# Nanobody swaps against a Pseudolysinimonas TfoX N-terminal domain-containing protein

The target was the TfoX N-terminal domain-containing protein from Pseudolysinimonas.

Target sequence: MTDAMSEFDKVVETLGPEVERRKMMGSPILMRDGKMVACLNGDLLAVKLGRNRPEHAEALKVPGAATWSPQPSRRGFTDWVGMPLAASGVWLDWVRTAIDLADEAALTAASKPAKPRTGKPGGGGGGGGI

Starting nanobody, numbered sequentially along the chain: QVQLVESGGSLVQPGGSLRLSCAASGRTDDTYAYGWFRQAPGKEREFVAAINVNIGLTNYADSAKGRFTLSRDNTKNTVYLQMNSLKPDDTAVYYCAAAYGSLRRGREKNVDYWGQGTQVTVSS

Here is the predicted structure of the unmutated complex.
């Protein structure tokens, strides 16, 4: 008999130090460098993919997948896709995708020029692409 | 270990098409992604395209979107890069890559195995 926590534990074990497991309001969550990338809500694994990303659209093709939000009132406008336990065979792949997108966003933010600030010596960052 | 052998690089005219192949052999069971990078003379090697092995998810550099298509033949452990509407700016050595983690723009450090490269030249 397969249960959601057992399948989630397998994903977490495989990822090892790539994520930090925590809890939020009773639900297990996965963090990547301070950003939540996955949440196990009951038997549904939700992954953060970005609502305008092609990865998000592809994830919705997984049987039983649907948009999801930590805030139920926003489930139609969310960066998140929830995937049922029946699709646990692809949970690892989609969590890794969420990690990649989180890392990509972090790299893009880090490459933006720093705004000048009065009294802060040596400030500023470089612009540039990834 | 994994060995990657590219083929299909050639001289083509602008607007032409070319299909690159990359055959993977060895211990490929744990490979998460295959992809293509390219290096033009005097430039750093750059990401072109990658495919996730299990779910078939592809991603492309902006320069490749709409012109290049990455696919994989699971039965032969071979990935293909179909390149259409080729431009002189596409001239480069194209390298097949395999990784135990994801391959995306900015993720060259994730590459675990490189092929030897195949030359693509787009010239009048």
């Amino acid at each position: 008999m397969t249960d959601a926590m057992s399948e989630f534990d397998k994903v977490v074990e495989t990822l090892g130090p790539e994520v930090e497991r925590r809890k939020m309001m009773g639900s297990p969550i996965l963090m990547r460098d301070g950003k939540m990338v996955a949440c196990l809500n009951g038997d549904l694994l939700a992954v953060k993919l970005g609502r305008n990303r092609p990865e998000h659209a592809e994830a919705l093709k997984v049987p039983g997948a649907a948009t999801w939000s930590p805030q139920p009132s926003r489930r139609g406008f969310t960066d998140w896709v929830g995937m049922p336990l029946a699709a646990s065979g692809v949970w690892l792949d989609w969590v890794r995708t969420a990690i990649d997108l989180a890392d990509e966003a972090a790299l893009t933010a880090a490459s933006k020029p720093a705004k000048p600030r009065t009294g802060k010596p040596g400030g500023g960052g470089g612009g540039g692409g990834i | 270990q994994v060995q990657l052998v590219e083929s299909g690089g050639s001289l083509v005219q602008p607007g032409g098409s070319l299909r690159l192949s990359c055959a993977a052999s060895g211990r490929t069971d744990d490979t998460y992604a295959y992809g293509w990078f390219r290096q033009a003379p005097g430039k750093e090697r750059e990401f072109v395209a990658a495919i996730n092995v299990n779910i078939g998810l592809t991603n492309y550099a902006d320069s490749a979107k709409g012109r290049f298509t990455l696919s994989r033949d699971n039965t032969k452990n071979t990935v293909y890069l179909q390149m259409n509407s080729l431009k002189p700016d596409d001239t480069a050595v194209y390298y097949c890559a395999a990784a135990y983690g994801s391959l995306r723009r900015g993720r060259e450090k994730n590459v675990d195995y490189w092929g030897q490269g195949t030359q693509v030249t787009v010239s009048s």

All structures and binding effects here were predicted by computation, and none was measured in a laboratory.

## N54V/S102N

With N54V/S102N, predicted binding got much worse. In the parent, the starting nanobody, CDR2 Asn54 hydrogen-bonded to and packed against target Asp93, while CDR3 Ser102 hydrogen-bonded to target Asp100. The candidate could not be placed reliably. Valine's side chain cannot donate a hydrogen bond, a plausible cost, though the larger Asn102 may also have contributed.

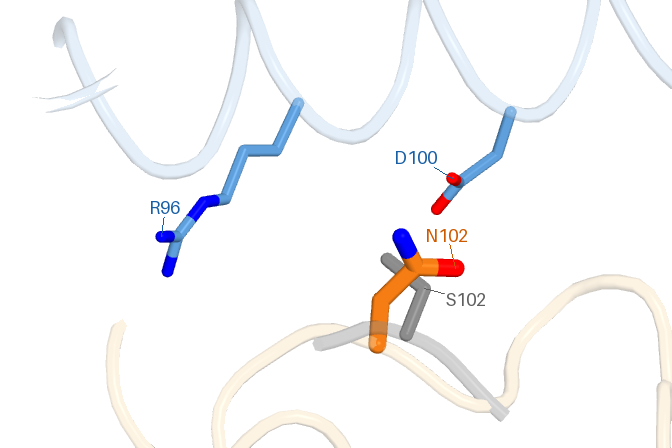
S102N near target Arg96 and Asp100, overlaid on the parent's pose, with the old side chain gray, the new one orange and target residues blue. Dashes in these pictures mark polar contacts in a single prediction; the text counts only contacts that most of the models share.

## L57V/R104Y

L57V/R104Y was predicted to bind far more loosely than the parent. CDR2 Leu57 had rested against target Glu55, Glu58 and Trp94. CDR3 Arg104 had formed a salt bridge with target Glu55 and packed against Asp100, despite lying near the target's positive Arg53. No convincing complex emerged, perhaps because valine has less reach and tyrosine lacks the charge to pair with glutamate.

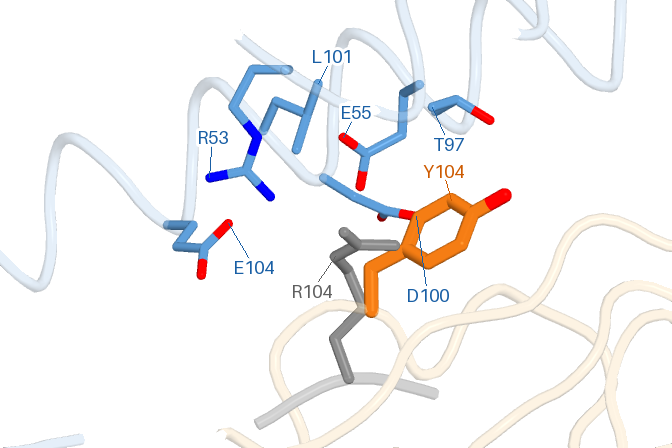
R104Y overlaid on the parent's pose, near target Arg53, Glu55, Asp100 and Glu104.

## N52T/N54S/S102A

The N52T/N54S/S102A candidate came out as strongly affinity-reducing in the prediction. CDR2 Asn52 had only grazed target Asp93, but Asn54 and Ser102 had hydrogen-bonded to target Asp93 and Asp100, respectively. The new binding mode was uncertain. Serine is shorter than asparagine and alanine has no hydroxyl, so both polar anchors may have suffered.

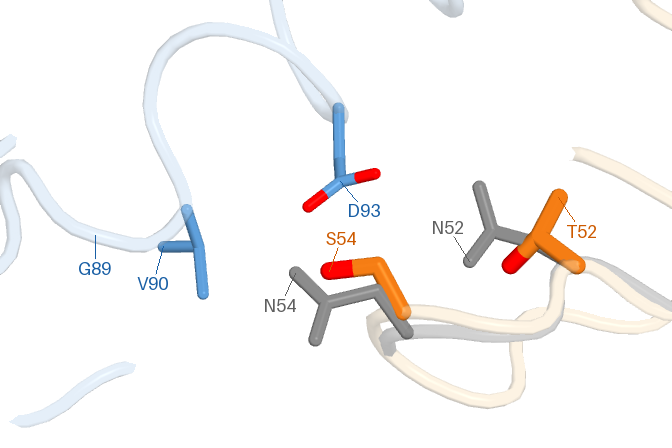
N54S and N52T overlaid on the parent's pose, beside target Gly89, Val90 and Asp93.

## I55P/R105V

Following I55P/R105V, modelled binding was sharply reduced. CDR2 Ile55 had nestled against target Val90, Asp93 and Trp94, whereas CDR3 Arg105 had merely brushed target Glu104. The candidate found no dependable pose. Proline offers less hydrophobic reach and restricts the backbone, making it the likelier suspect, although the swaps were not separated.

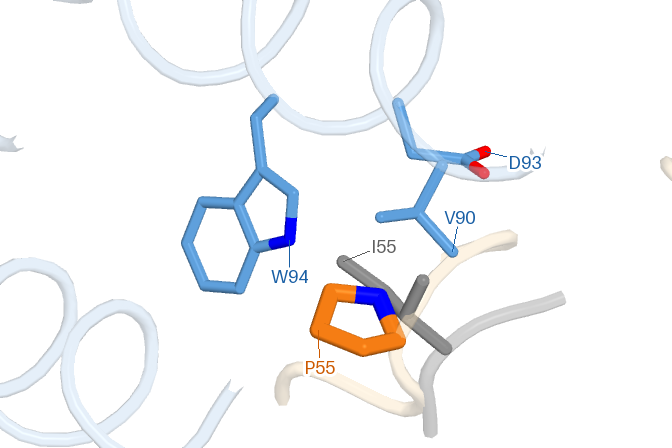
I55P overlaid on the parent's pose, beside target Val90, Asp93 and Trp94.

## Y32W/N54V

For Y32W/N54V, predicted binding got much worse, and no trustworthy complex formed. CDR1 Tyr32 had packed against target Arg96, and tryptophan would need more room there. Valine also removed the Asn54 amide that had bonded to target Asp93. Both Val54 candidates fared badly, consistent with that amide mattering, though each carried another swap.

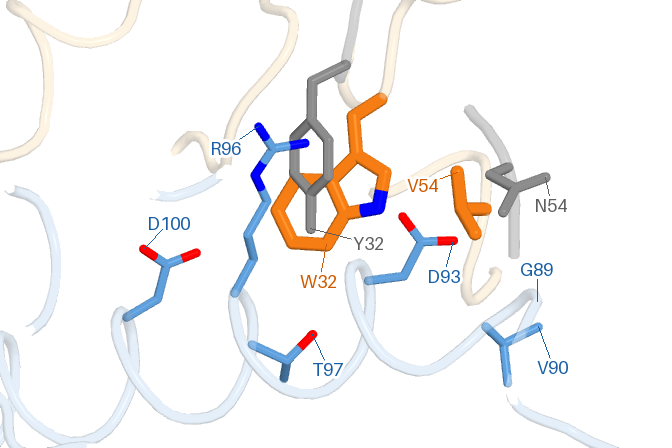
Y32W and N54V, with target Asp93, Arg96 and neighboring residues.

## I55M/G106Y

I55M/G106Y was computed to be far looser than the parent, with its placement unresolved. Methionine stayed hydrophobic but gave up the branched shape that Ile55 had set against target Val90, Asp93 and Trp94. CDR3 Gly106 had made no lasting target contact, yet replacing a flexible glycine with tyrosine could have disturbed the loop.

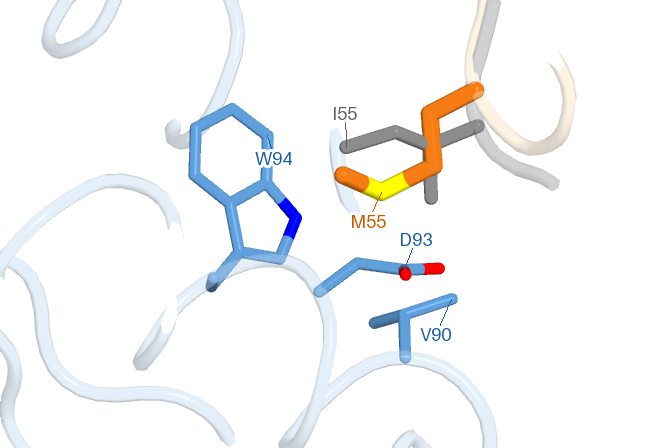
I55M beside target Val90, Asp93 and Trp94.

## Y32W/R104S

The prediction classed Y32W/R104S as heavily affinity-reducing and gave no reliable pose. Tryptophan again enlarged the binder side chain lying against target Arg96. Serine had neither the charge for Arg104's salt bridge with target Glu55 nor its length for packing against Asp100. Any relief from repulsion by target Arg53 apparently fell short.

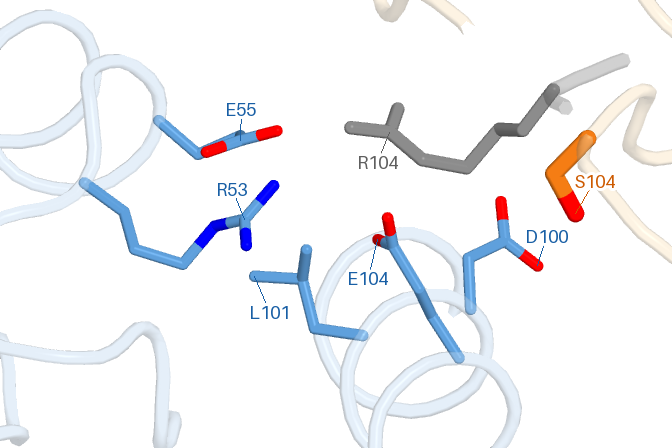
R104S near target Arg53, Glu55, Asp100 and Glu104.

## A99G/Y100N/D112A

After A99G/Y100N/D112A, predicted binding was enhanced, and this candidate became the parent. Of these CDR3 residues, only Tyr100 had reached the target, lightly touching Arg96, and none of the replacements made a persistent contact. The contacts therefore did not explain the gain. Altered loop shape or one less negative charge near an acidic surface were possibilities, but no single swap could be credited.

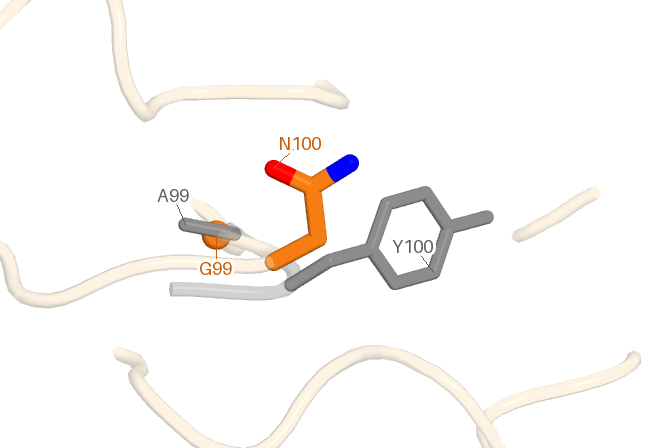
Y100N and A99G, with no target residue close enough to be drawn.

## I55Y/S102D

With I55Y/S102D, binding was predicted to get much worse. The parent's Ile55 had packed against target Val90, Asp93 and Trp94, and Ser102 had both touched and hydrogen-bonded to target Asp100. The candidate could not be positioned with confidence. Tyrosine may have fitted the isoleucine site poorly, while aspartate would have confronted target Asp100 with another negative charge.

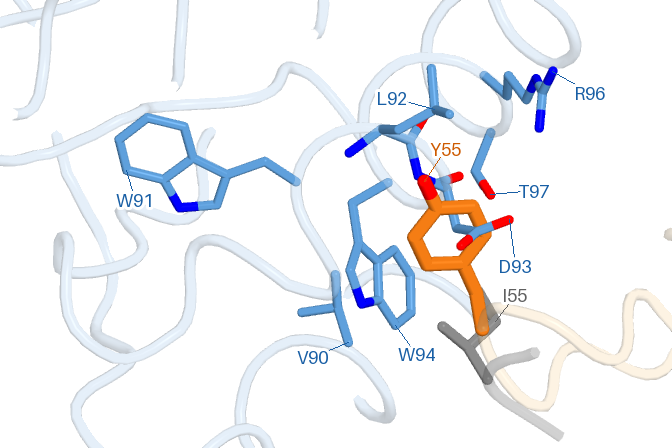
I55Y overlaid on the parent's pose, near target Val90, Asp93 and Trp94.

## G99A/R107K

G99A/R107K was predicted to bind more tightly than the parent, and both swaps were carried forward. Binder position 99 returned to alanine, still without a stable target contact. In CDR3, Lys107 kept the salt bridges that arginine had made with target Asp100 and Asp103 and added packing against Asp100, though it lay near the target's positive Arg32.

Elsewhere, binder Tyr32 gained a hydrogen bond to target Arg96, and Arg104 gained packing against target Asp100. This suggested a subtly better fit, though either swap could have produced it. The earlier gain evidently did not need Gly99 to be kept.

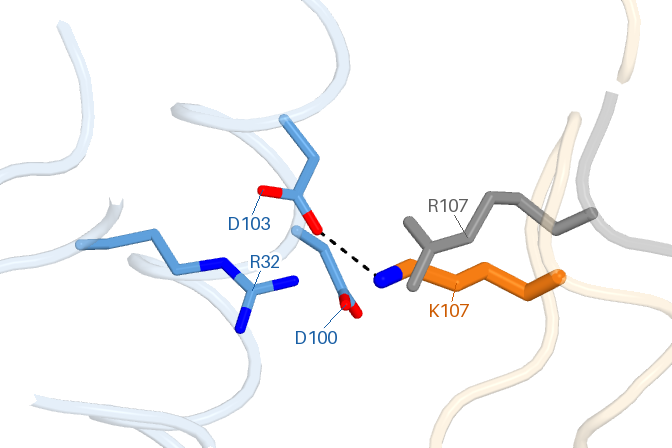
R107K with target Arg32, Asp100 and Asp103.

## Y32R/I55V

Y32R/I55V registered as affinity-reducing in the model. Binder Tyr32 had packed against and hydrogen-bonded to target Arg96, whereas arginine simply placed a like charge beside it. Val55 still touched target Val90 and Asp93 but lost isoleucine's contact with Trp94. Repulsion and thinner hydrophobic packing were both plausible costs.

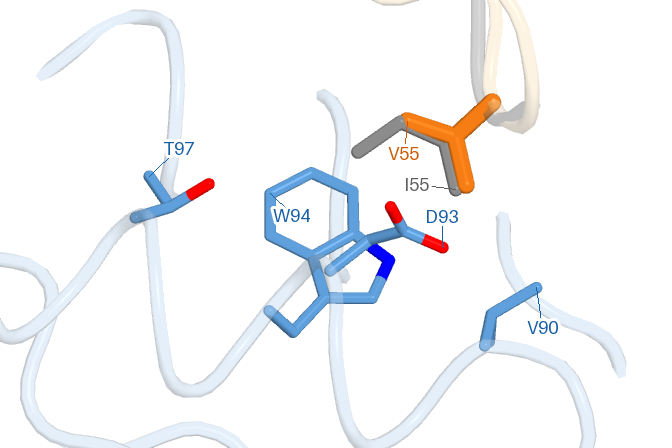
I55V near target Val90, Asp93, Trp94 and Thr97.

## L57R/K107R/A112L

Following L57R/K107R/A112L, computed binding fell steeply, and no credible pose remained. Leu57 had lain against target Glu55, Glu58, Trp94 and Thr97. Arginine might seem suited to those glutamates, but leucine's compact nonpolar shape may have mattered more. Arg107 had already paired with target Asp100 and Asp103 in earlier parents, so that reversal seemed unlikely to explain the whole drop. Binder Ala112 had made no sustained contact, leaving the effect of leucine there unclear.

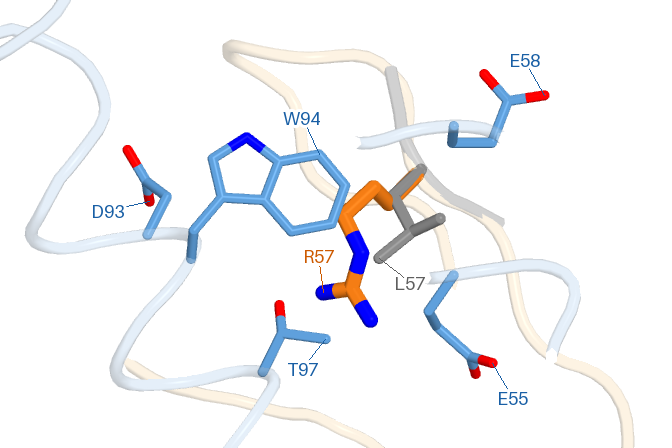
L57R overlaid on the parent's pose, near target Glu55, Glu58, Trp94 and Thr97.

## N54R/S102A

As for N54R/S102A, predicted binding got worse. Arg54 and Ala102 still touched target Asp93 and Asp100, respectively, but the hydrogen bonds of asparagine and serine were gone, and the arginine formed no salt bridge.

The nanobody also shifted. Leu57 picked up target Pro54, while Ile55 left target Val90, and the hydrogen bonds from Tyr32 to target Arg96 and from Asn52 to target Asp93 broke. Opposite charge alone apparently could not replace well-placed short polar groups.

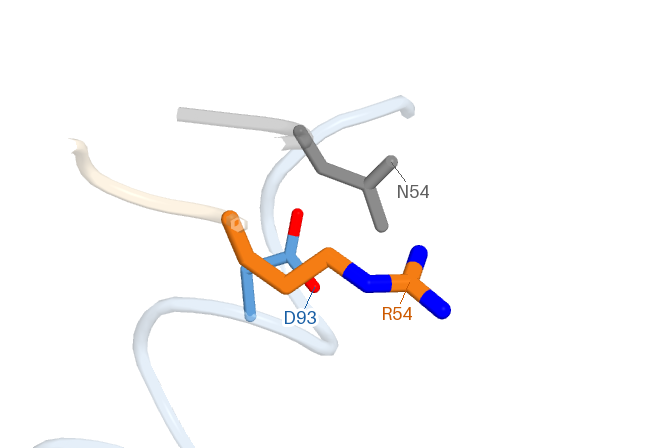
N54R beside target Asp93.

## N52D/S102R

N52D/S102R was expected to bind far more weakly than the parent. Asn52 had hydrogen-bonded to target Asp93, but aspartate lost steady contact, probably through charge repulsion. Arg102 traded serine's hydrogen bond to target Asp100 for packing and salt bridges with both Glu55 and Asp100.

The pose moved as well. Binder Tyr32 switched its hydrogen bond from target Arg96 to Thr97, and Arg104 gained contact with target Glu104. Meanwhile, Asn54 stopped packing against target Asp93 and Ile55 left Val90. The new salt bridges seemingly could not make up for a loosened CDR2.

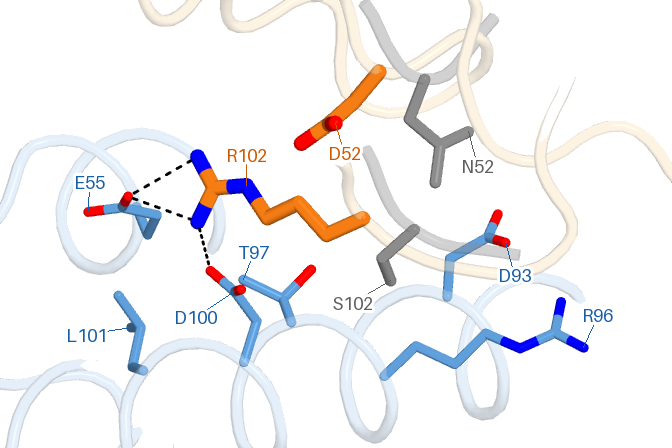
S102R and N52D, with target Glu55, Asp93, Asp100 and nearby residues.

## Y32W/S102Y/K107W

Y32W/S102Y/K107W proved strongly affinity-reducing in the prediction, and the pose shifted. Binder Trp32 still packed against target Arg96 but lost tyrosine's hydrogen bond. Tyr102 lay against target Arg96 and Asp100 without serine's bond to the latter. Trp107 made no lasting contact, giving up lysine's salt bridges with target Asp100 and Asp103. Aromatic bulk looked like a poor substitute for these polar interactions.

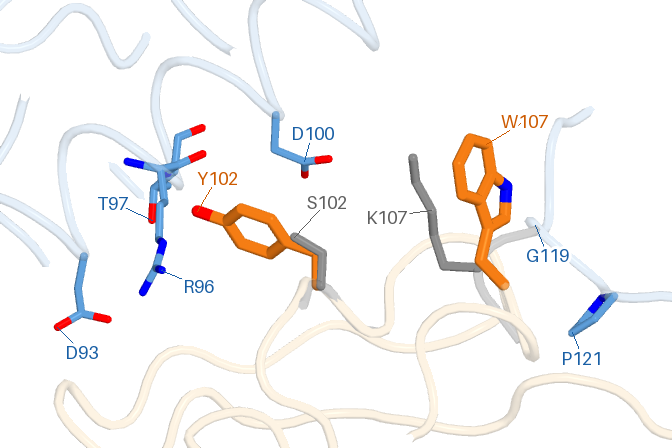
K107W and S102Y near target Arg96 and Asp100, with the old binder overlaid on the new pose.

## T31V/Y32A

After T31V/Y32A, modelled binding was enhanced, and both CDR1 swaps were kept. Binder position 31 had no steady target contact as either threonine or valine. Ala32 only skimmed target Arg96, surrendering tyrosine's packing and hydrogen bond, while Asn54 gained a hydrogen bond to the backbone of target Gly89.

A smaller residue may have let CDR2 settle more closely, which would fit the losses seen in candidates carrying tryptophan or arginine at binder position 32. A contribution from Val31 could not be excluded.

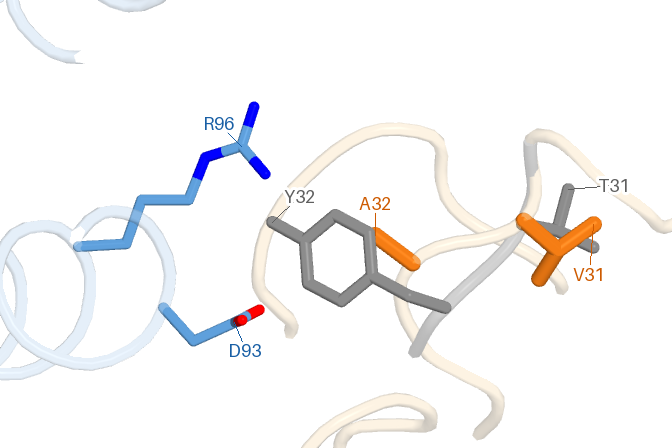
Y32A and T31V near target Asp93 and Arg96.

## The resulting design

The best design overall carried T31V/Y32A/Y100N/R107K/D112A. It was predicted to bind far better than the starting nanobody, with a confidently modelled interface.

Final sequence: QVQLVESGGSLVQPGGSLRLSCAASGRTDDVAAYGWFRQAPGKEREFVAAINVNIGLTNYADSAKGRFTLSRDNTKNTVYLQMNSLKPDDTAVYYCAAANGSLRRGKEKNVAYWGQGTQVTVSS

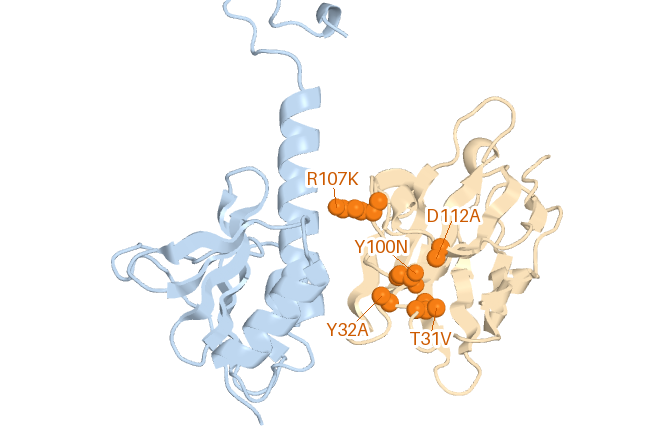
The whole final complex, with the target pale blue, the binder pale orange and side chains that differ from the start as orange spheres.

## What this target wants from a binder

The predictions favored a largely helical, acidic site on the target, held by CDR2 and CDR3. In CDR2, they favored neutral amides at Asn52 and Asn54, both hydrogen-bonding to target Asp93, with Asn54 also reaching the Gly89 backbone. Branched hydrophobic side chains supplied the packing: Ile55 against target Val90, Asp93 and Trp94, and Leu57 against target Glu55, Glu58 and Trp94.

In CDR3, they favored a small hydroxyl at Ser102 for target Asp100, plus long positive side chains. Arg104 paired with target Glu55 and Glu104, and Lys107 with target Asp100 and Asp103, despite the nearby target Arg53 and Arg32. Binder position 32 could be small, and its contact with target Arg96 appeared dispensable.

The predictions argued against acids facing target Asp93 or Asp100, tryptophan or arginine at binder position 32, neutral residues at 104 or 107, and reshaping Asn54, Ile55, Leu57 or Ser102. Because every candidate combined swaps, these preferences remained inferences. Each predicted gain left the CDR2 sequence intact and preserved the positive charges in CDR3.